Nanobody design against a HicA family toxin

A glutamate on a loop just past a helix marks this site on the target, a HicA family toxin of a type II toxin-antitoxin system. Its side chain offers a negative charge, and its backbone offers hydrogen bonds. Every structure and binding effect described here is computed, and none is measured.

Target sequence: MSVNPLKNVSLKECRRFLLKVGCQNKRTTGGHEHWTRSDLLRPITIQTHIDPVPERIMKQIIKALEIDRDEFLEIMKSL

Starting nanobody: QVQLQESGGGLVQPGGSLRLSCAASGTDSRLYNVGWYRQAPGKERELVASISSKGRTRYAESVEGRFTISRDNVKNTLYLQMNSLKPEDTAMYYCRDFTWNSWGQGTQVTVSS

Here is the predicted structure of the unmutated complex.
């Protein structure tokens, strides 16, 4: 992988990605958005005031969704 | 995108068994993170079982020990083996690809004497 697809993901792009993979924004409290999907063990949380989304957080998101970086890149290209 | 088609539903007596299949097709027919849902009349659609691309499985408490989810990555087909069926398992069963958020059309399972 010559490009790091988890760097410089904007907050807008991250929300679009979460919607694309079937997550729902359940609620937003205290500057945090909580996104759910029935197969997830716990909600995905992103901060509404941090843009772009830190690479560390993107790593946590794709780990929670049980997808790898190549799968993430394919989905992002479809947006 | 991916298209999903379920099969294997039908009418079966309590204690019986059925095997559901979900075939993936289309331009990207690979199975990623997938699962089975069911919806009984008047109820919301609920997750029955899921299996990740790495093989991690999860089951609803009501079906654990009786149902087994599996996948064939060569045929891009998801299966649900349903044993010891009960009347409360009666529902429309749907497969879902979580990665692409795609749903099948559903296959009816009816458990009745």
């Amino acid at each position: 992988m010559s490009v790091n697809p988890l760097k410089n993901v904007s907050l807008k792009e991250c929300r679009r990605f979460l919607l694309k993979v079937g997550c729902q924004n359940k609620r937003t409290t205290g500057g945090h958005e909580h996104w759910t999907r029935s197969d997830l063990l716990r909600p995905i949380t992103i901060q509404t005031h941090i843009d772009p989304v830190p690479e560390r957080i993107m790593k946590q998101i794709i780990k929670a969704l049980e997808i790898d970086r190549d799968e993430f890149l394919e989905i992002m290209k479809s947006l | 995108q991916v298209q999903l088609q379920e099969s294997g539903g039908g009418l079966v007596q309590p204690g019986g068994s059925l095997r559901l299949s979900c075939a993936a097709s289309g331009t990207d027919s690979r199975l990623y993170n997938v699962g089975w849902y069911r919806q009984a009349p008047g109820k919301e659609r609920e997750l029955v079982a899921s299996i990740s691309s790495k093989g991690r499985t999860r089951y609803a408490e009501s079906v654990e020990g009786r149902f087994t989810i599996s996948r064939d990555n060569v045929k891009n087909t998801l299966y649900l083996q349903m044993n010891s069926l009960k009347p409360e398992d009666t529902a429309m069963y749907y497969c879902r690809d979580f990665t692409w958020n795609s749903w099948g059309q559903g296959t009816q399972v009816t458990v009745s004497s």

Numbering runs sequentially along each chain, with no antibody scheme. The glutamate is the target's Glu66, approached at the start by the binder's Asn33, Ser52 and Arg56. The site also takes in a target loop from Arg37 to Leu41, a helix bearing Glu71, Glu74 and Ile75, and a helix end around Lys20. All substitutions are in the binder, and each mutant is built on and compared with the running best, initially the starting design.

After the substitution of arginine 56 to tyrosine in CDR2, the binder is predicted to bind more loosely. The arginine lies against the target's Glu66 and forms a salt bridge with it, which a neutral tyrosine cannot do. That loss is a plausible cause, although the mutant has no reliable pose to inspect. Arg56 stays.

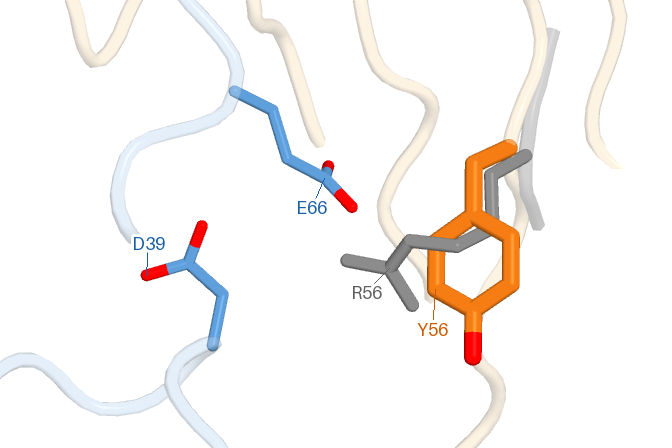
Arginine 56 to tyrosine near Asp39 and Glu66, with the old side chain gray, the new one orange and target residues blue. The close-ups each come from a single predicted structure, whose polar contacts are dashed; only those that persist from model to model count as bonds in the text.

With serine 52 to asparagine, threonine 99 to leucine and tryptophan 100 to tyrosine together, predicted binding gets worse. Beforehand, Ser52 touches the target's Glu66, Thr99 touches Ile75, and Trp100 spreads across Lys20, Glu74, Ile75 and Ser78. A smaller ring might cover less of that surface, but the mutant cannot be placed with confidence and no one substitution can be blamed. None is kept.

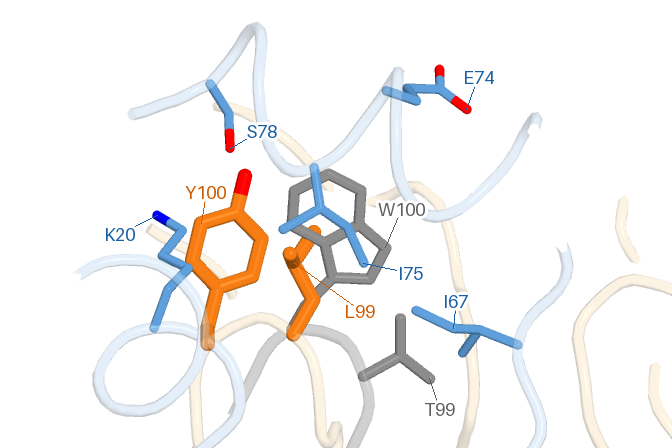
Threonine 99 to leucine and tryptophan 100 to tyrosine, with the target's Lys20, Ile67, Glu74, Ile75 and Ser78.

If the binder is given serine 52 to histidine, it is expected to bind the target better. Serine only rests against the target's Glu66, whereas histidine lies against both Glu66 and Asp39 and hydrogen bonds to the latter. A polar ring seems well suited to spanning the two acidic loops, even though the binder's Tyr32 leaves Glu71 and its Asn33 loses a bond to the Leu65 backbone. This mutant becomes the running best.

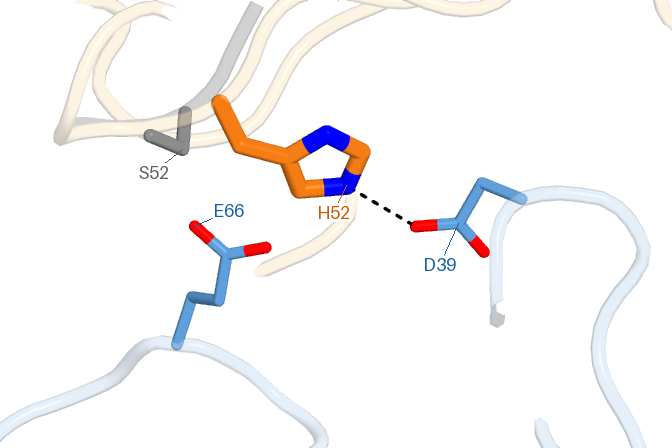
Serine 52 to histidine, with the target's Asp39 and Glu66.

Serine 53 to arginine, also in CDR2, is expected to improve binding greatly. The serine hardly reaches the target's Glu66. Arginine hydrogen bonds with that residue, using both its own backbone and the glutamate's, and makes a salt bridge to Glu71, against which the binder's Trp100 now also settles. A long, positive side chain probably suits this acidic stretch by tying loop and helix together. Arg53 joins His52 in the running best.

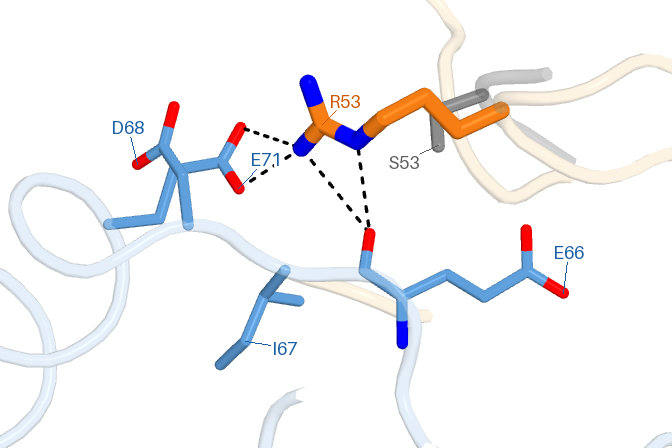
Serine 53 to arginine, with the target's Glu66, Ile67, Asp68 and Glu71.

The binder with asparagine 33 to threonine, arginine 58 to lysine and tryptophan 100 to proline is predicted to bind the target far less avidly than the running best. Asn33 bonds to the target backbone at Glu66, Arg58 bonds to it at Ser38 and Leu40, and Trp100 covers Glu71, Glu74 and Ile75. Proline removes a broad ring and constrains CDR3, but with no dependable pose and three changes at once, the cause is unresolved. All three are dropped.

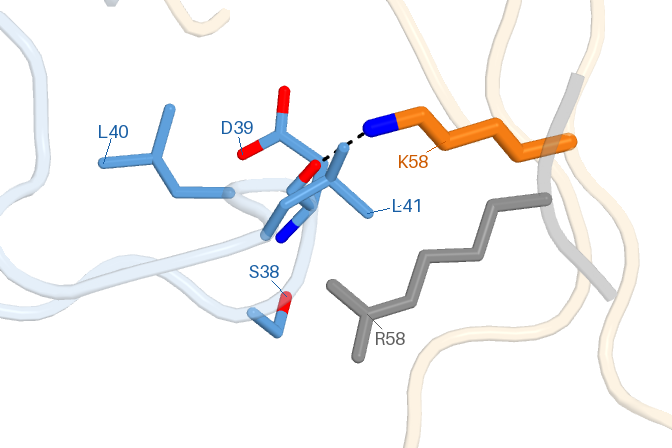
Arginine 58 to lysine, with the target's Ser38, Asp39, Leu40 and Leu41.

After asparagine 101 to histidine in CDR3, the binder is expected to bind more loosely. Histidine keeps the asparagine's hydrogen bond to the target's Lys20 backbone and its contact with Val21, and adds Gly22. The only contact lost is between the binder's Thr99 and Glu71, so the contacts do not readily explain the decline. Asn101 stays.

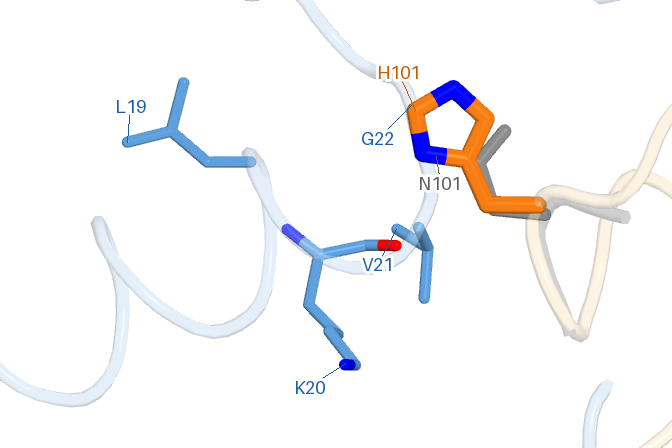
Asparagine 101 to histidine, with the target's Leu19, Lys20, Val21 and Gly22.

When it comes to arginine 53 to lysine, arginine 58 to lysine and phenylalanine 98 to lysine, modelled binding gets worse. The binder adopts a different pose, in which neither Lys53 nor Lys58 holds a steady contact. Where Phe98 lay against the target's Arg37 and Asp39, Lys98 bonds through its backbone to Arg37, pairs with Asp39 and touches Glu66. The new salt bridge evidently does not offset the losses, though the three effects cannot be separated. The mutant is set aside.

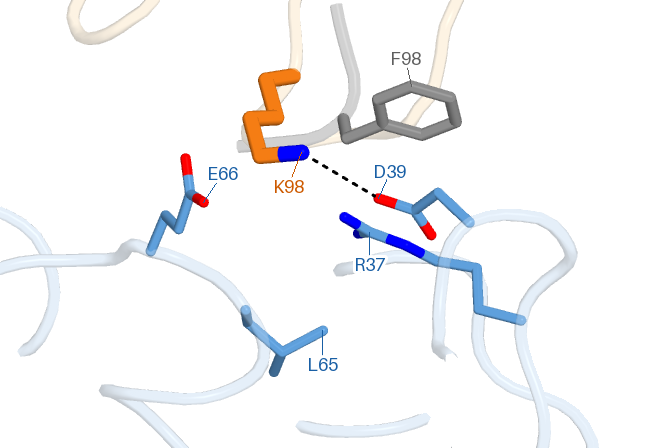
Phenylalanine 98 to lysine, with the target's Arg37, Asp39, Leu65 and Glu66.

If the binder is given asparagine 101 to aspartate, it is predicted to bind the target much worse. Contact with the target's Val21 survives, but the hydrogen bond to the Lys20 backbone goes. Asparagine can donate to a backbone carbonyl, while aspartate cannot and puts negative charge there instead. This may be why it fares worse than histidine, which keeps the bond. Asn101 is retained.

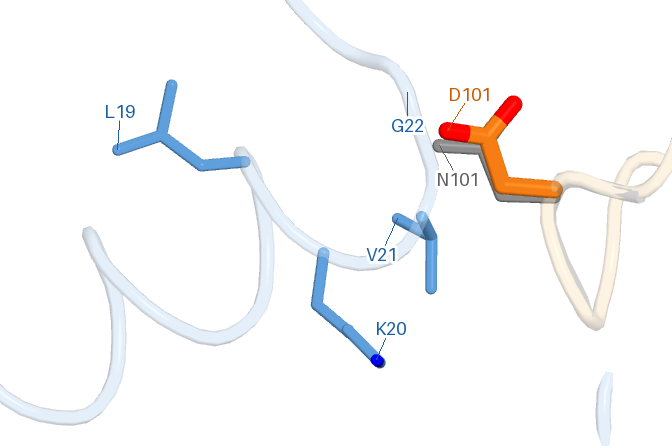
Asparagine 101 to aspartate, with the target's Leu19, Lys20, Val21 and Gly22.

Histidine 52 to threonine is expected to weaken binding sharply. Like the original serine, threonine touches only the target's Glu66 and seems too short to reach Asp39. The binder's Arg53 also loses its backbone bond to Glu66, and Thr99 and Trp100 come away from Glu71, suggesting that the histidine helps seat its neighbours. His52 stays.

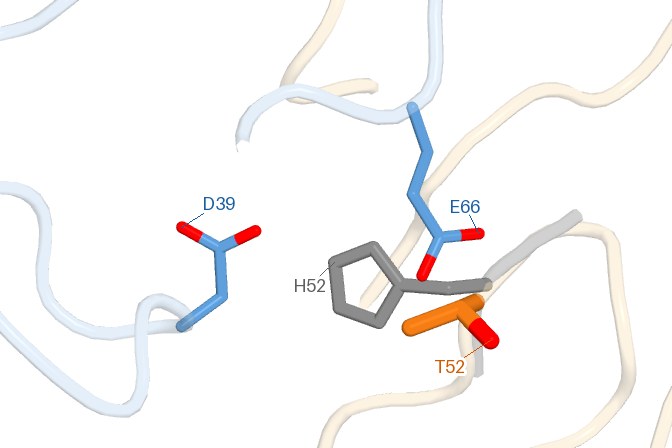
Histidine 52 to threonine, with the target's Asp39 and Glu66.

The binder with threonine 99 to arginine is computed to bind the target much less avidly than the running best. Threonine fits against the target's Ile67 and Glu71, while arginine touches Ile75 and forms no salt bridge despite the nearby glutamates. The binder's Leu47 and His52 both stop packing against Asp39, so the extra bulk probably shifts the whole interface. Thr99 is kept.

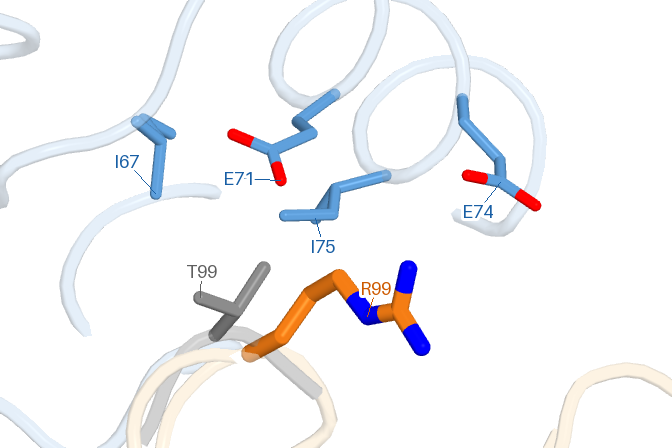
Threonine 99 to arginine, with the target's Ile67, Glu71, Glu74 and Ile75.

After arginine 53 to threonine, the binder is predicted to bind far more loosely. The hydrogen bonds with the target's Glu66 and the salt bridge to Glu71 vanish, and threonine finds no lasting contact. New bonds from the binder's His52 to Glu66 and Arg56 to the Asp39 backbone do not compensate. As with serine, a short neutral side chain appears unable to do this job, and Arg53 remains.

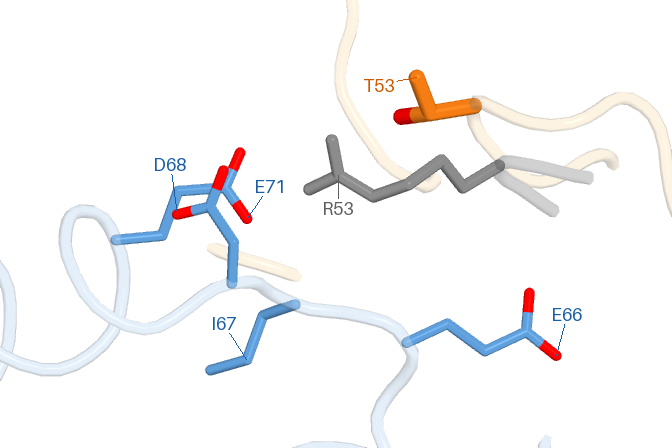
Arginine 53 to threonine, with the target's Glu66, Ile67, Asp68 and Glu71.

With asparagine 33 to glutamine in CDR1, predicted binding gets much worse. The amide still lies against the target's Glu66, but its hydrogen bond moves from that residue's backbone to the backbone of Leu65. The binder's Arg53 loses its own backbone bond to Glu66, and Leu47 leaves Asp39. Since the chemistry is unchanged, the extra methylene probably upsets a close fit. Asn33 stays.

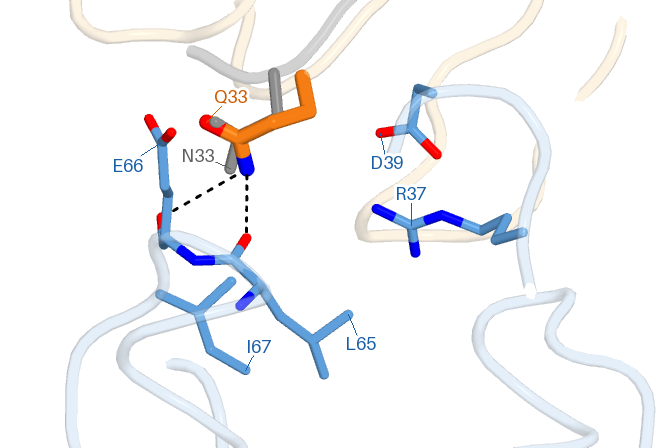
Asparagine 33 to glutamine, with the target's Arg37, Asp39, Leu65, Glu66 and Ile67.

If the binder is given aspartate 28 to histidine, arginine 30 to asparagine and threonine 57 to isoleucine, it is predicted to bind the target better. None of the three old residues has a steady contact in the running best. His28 now rests on the target's Glu74 and hydrogen bonds to it, while Asn30 and Ile57 make no lasting contact. Removing an acid near an acidic helix and adding a bond is a reasonable explanation, but no mutant isolates it. All three enter the running best.

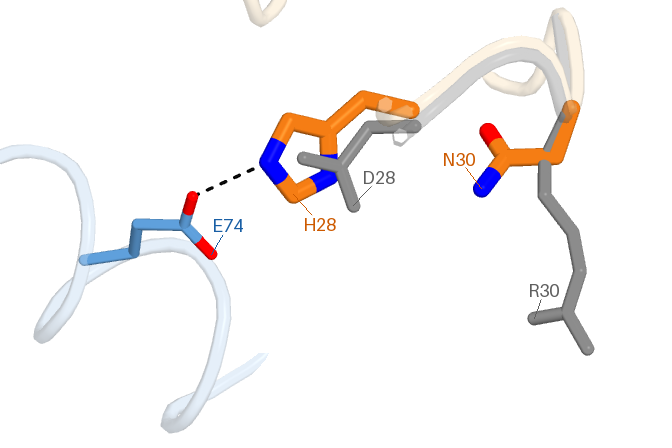
Aspartate 28 to histidine and arginine 30 to asparagine, with the target's Glu74.

Tyrosine 32 to phenylalanine, serine 50 to glutamine and phenylalanine 98 to leucine together are expected to weaken binding greatly. Position 32 only grazes the target's Glu71 either way. Gln50 presses on Asp39, which serine scarcely touched, and Leu98 keeps the contacts with Arg37 and Asp39 while adding a backbone bond to Arg37. However, the binder's His52 loses Asp39 and Asn33 loses its bond to Glu66. Crowding around Asp39 may be responsible, though no one substitution can be singled out. None is carried forward.

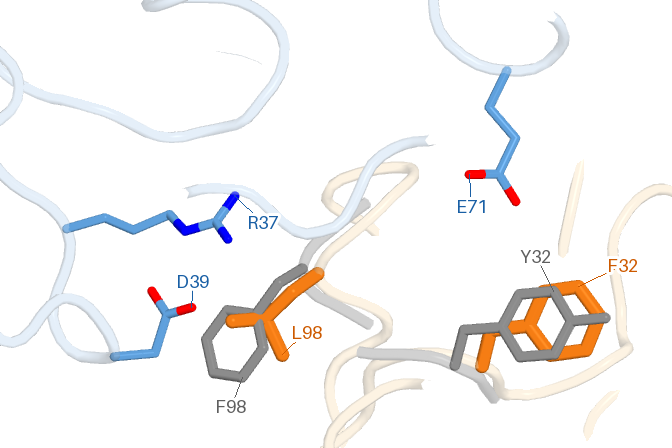
Phenylalanine 98 to leucine and tyrosine 32 to phenylalanine, with the target's Arg37, Asp39 and Glu71.

The binder with phenylalanine 98 to tyrosine is expected to bind the target about as avidly as the running best. Both rings lie against the target's Arg37 and Asp39, and the added hydroxyl finds no partner, so the ring itself seems to do the work. Phe98 is kept.

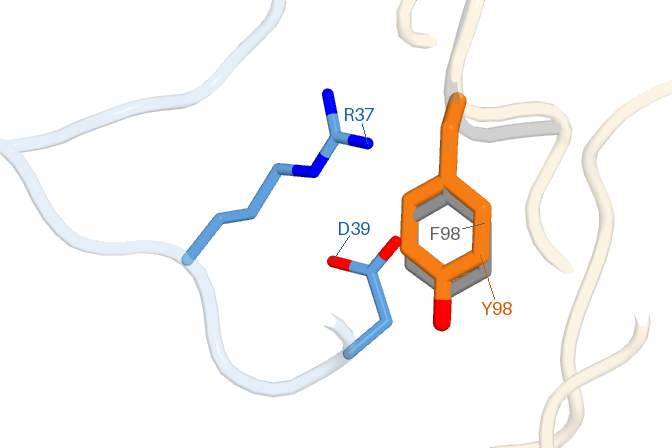
Phenylalanine 98 to tyrosine, with the target's Arg37 and Asp39.

After arginine 58 to methionine, the binder is predicted to bind much as before. Methionine gives up the hydrogen bonds to the target backbone at Ser38 and Leu40, keeps contact with Leu41 and adds Asp39. Either packing replaces the bonds or they contribute little. The running best is unchanged.

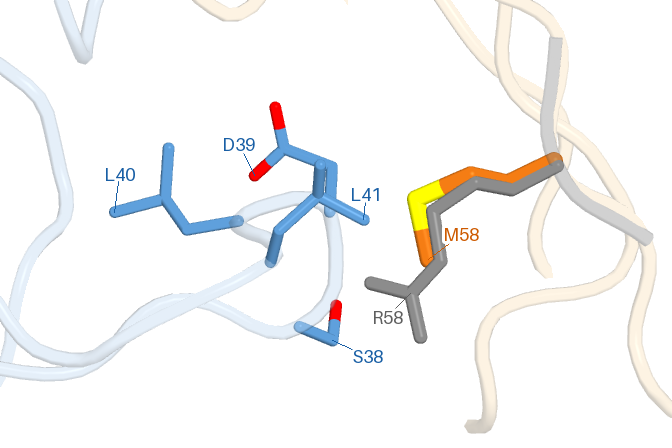
Arginine 58 to methionine, with the target's Ser38, Asp39, Leu40 and Leu41.

When it comes to arginine 58 to alanine, computed binding stays about where it was. Alanine has no steady contact with the target, and the binder's Arg53 also loses its backbone bond to Glu66. Together with methionine, this suggests that position 58 contributes little despite the arginine's visible bonds. With no gain, Arg58 stays.

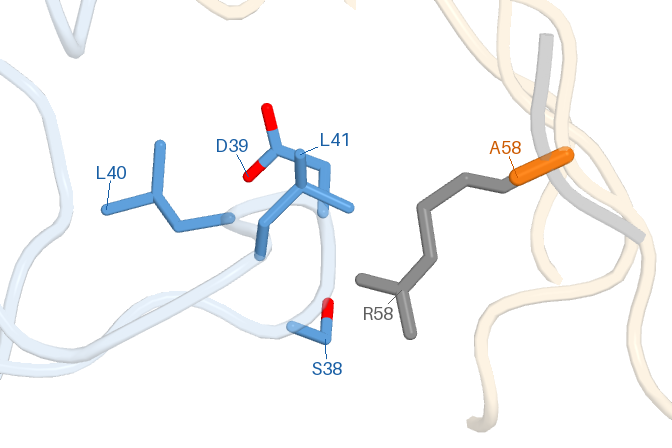
Arginine 58 to alanine, with the target's Ser38, Asp39, Leu40 and Leu41.

The best design overall carries His28, Asn30, His52, Arg53 and Ile57. It is predicted to bind far better than the starting nanobody, with a confidently modelled interface.

Final design: QVQLQESGGGLVQPGGSLRLSCAASGTHSNLYNVGWYRQAPGKERELVASIHRKGRIRYAESVEGRFTISRDNVKNTLYLQMNSLKPEDTAMYYCRDFTWNSWGQGTQVTVSS

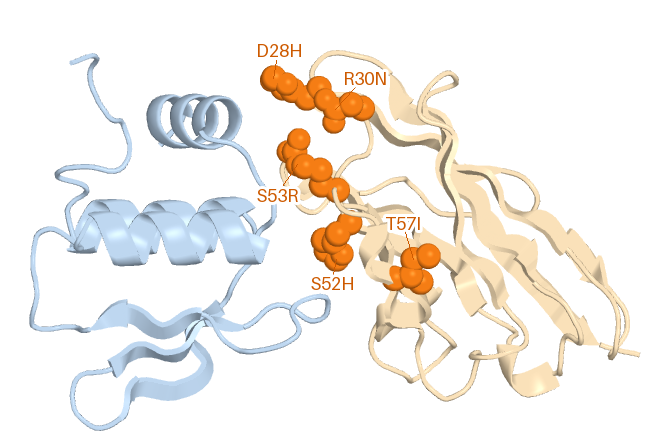
The whole final complex, with the target pale blue, the binder pale orange and side chains that differ from the start as orange spheres.

The predictions favor a binder that meets the target's Asp39, Glu66 and Glu71 with well-placed hydrogen bond donors and positive charge. On the binder, that means histidine at 52 spanning Asp39 and Glu66, arginine at 53 reaching Glu71, and arginine at 56 paired with Glu66. Short neutral amides suit positions 33 and 101, where they bond to the target backbone. Position 99 does better with compact threonine than arginine, while 98 accepts phenylalanine or tyrosine and 58 tolerates methionine or alanine. Trp100 across the target helix and His28 beside Glu74 look worth keeping, though neither is tested alone. The predictions argue against short side chains at 52 or 53, tyrosine at 56, a longer amide at 33, and an acid or histidine at 101. Even on this acidic site, added positive charge appears to help only where it fits and reaches a partner.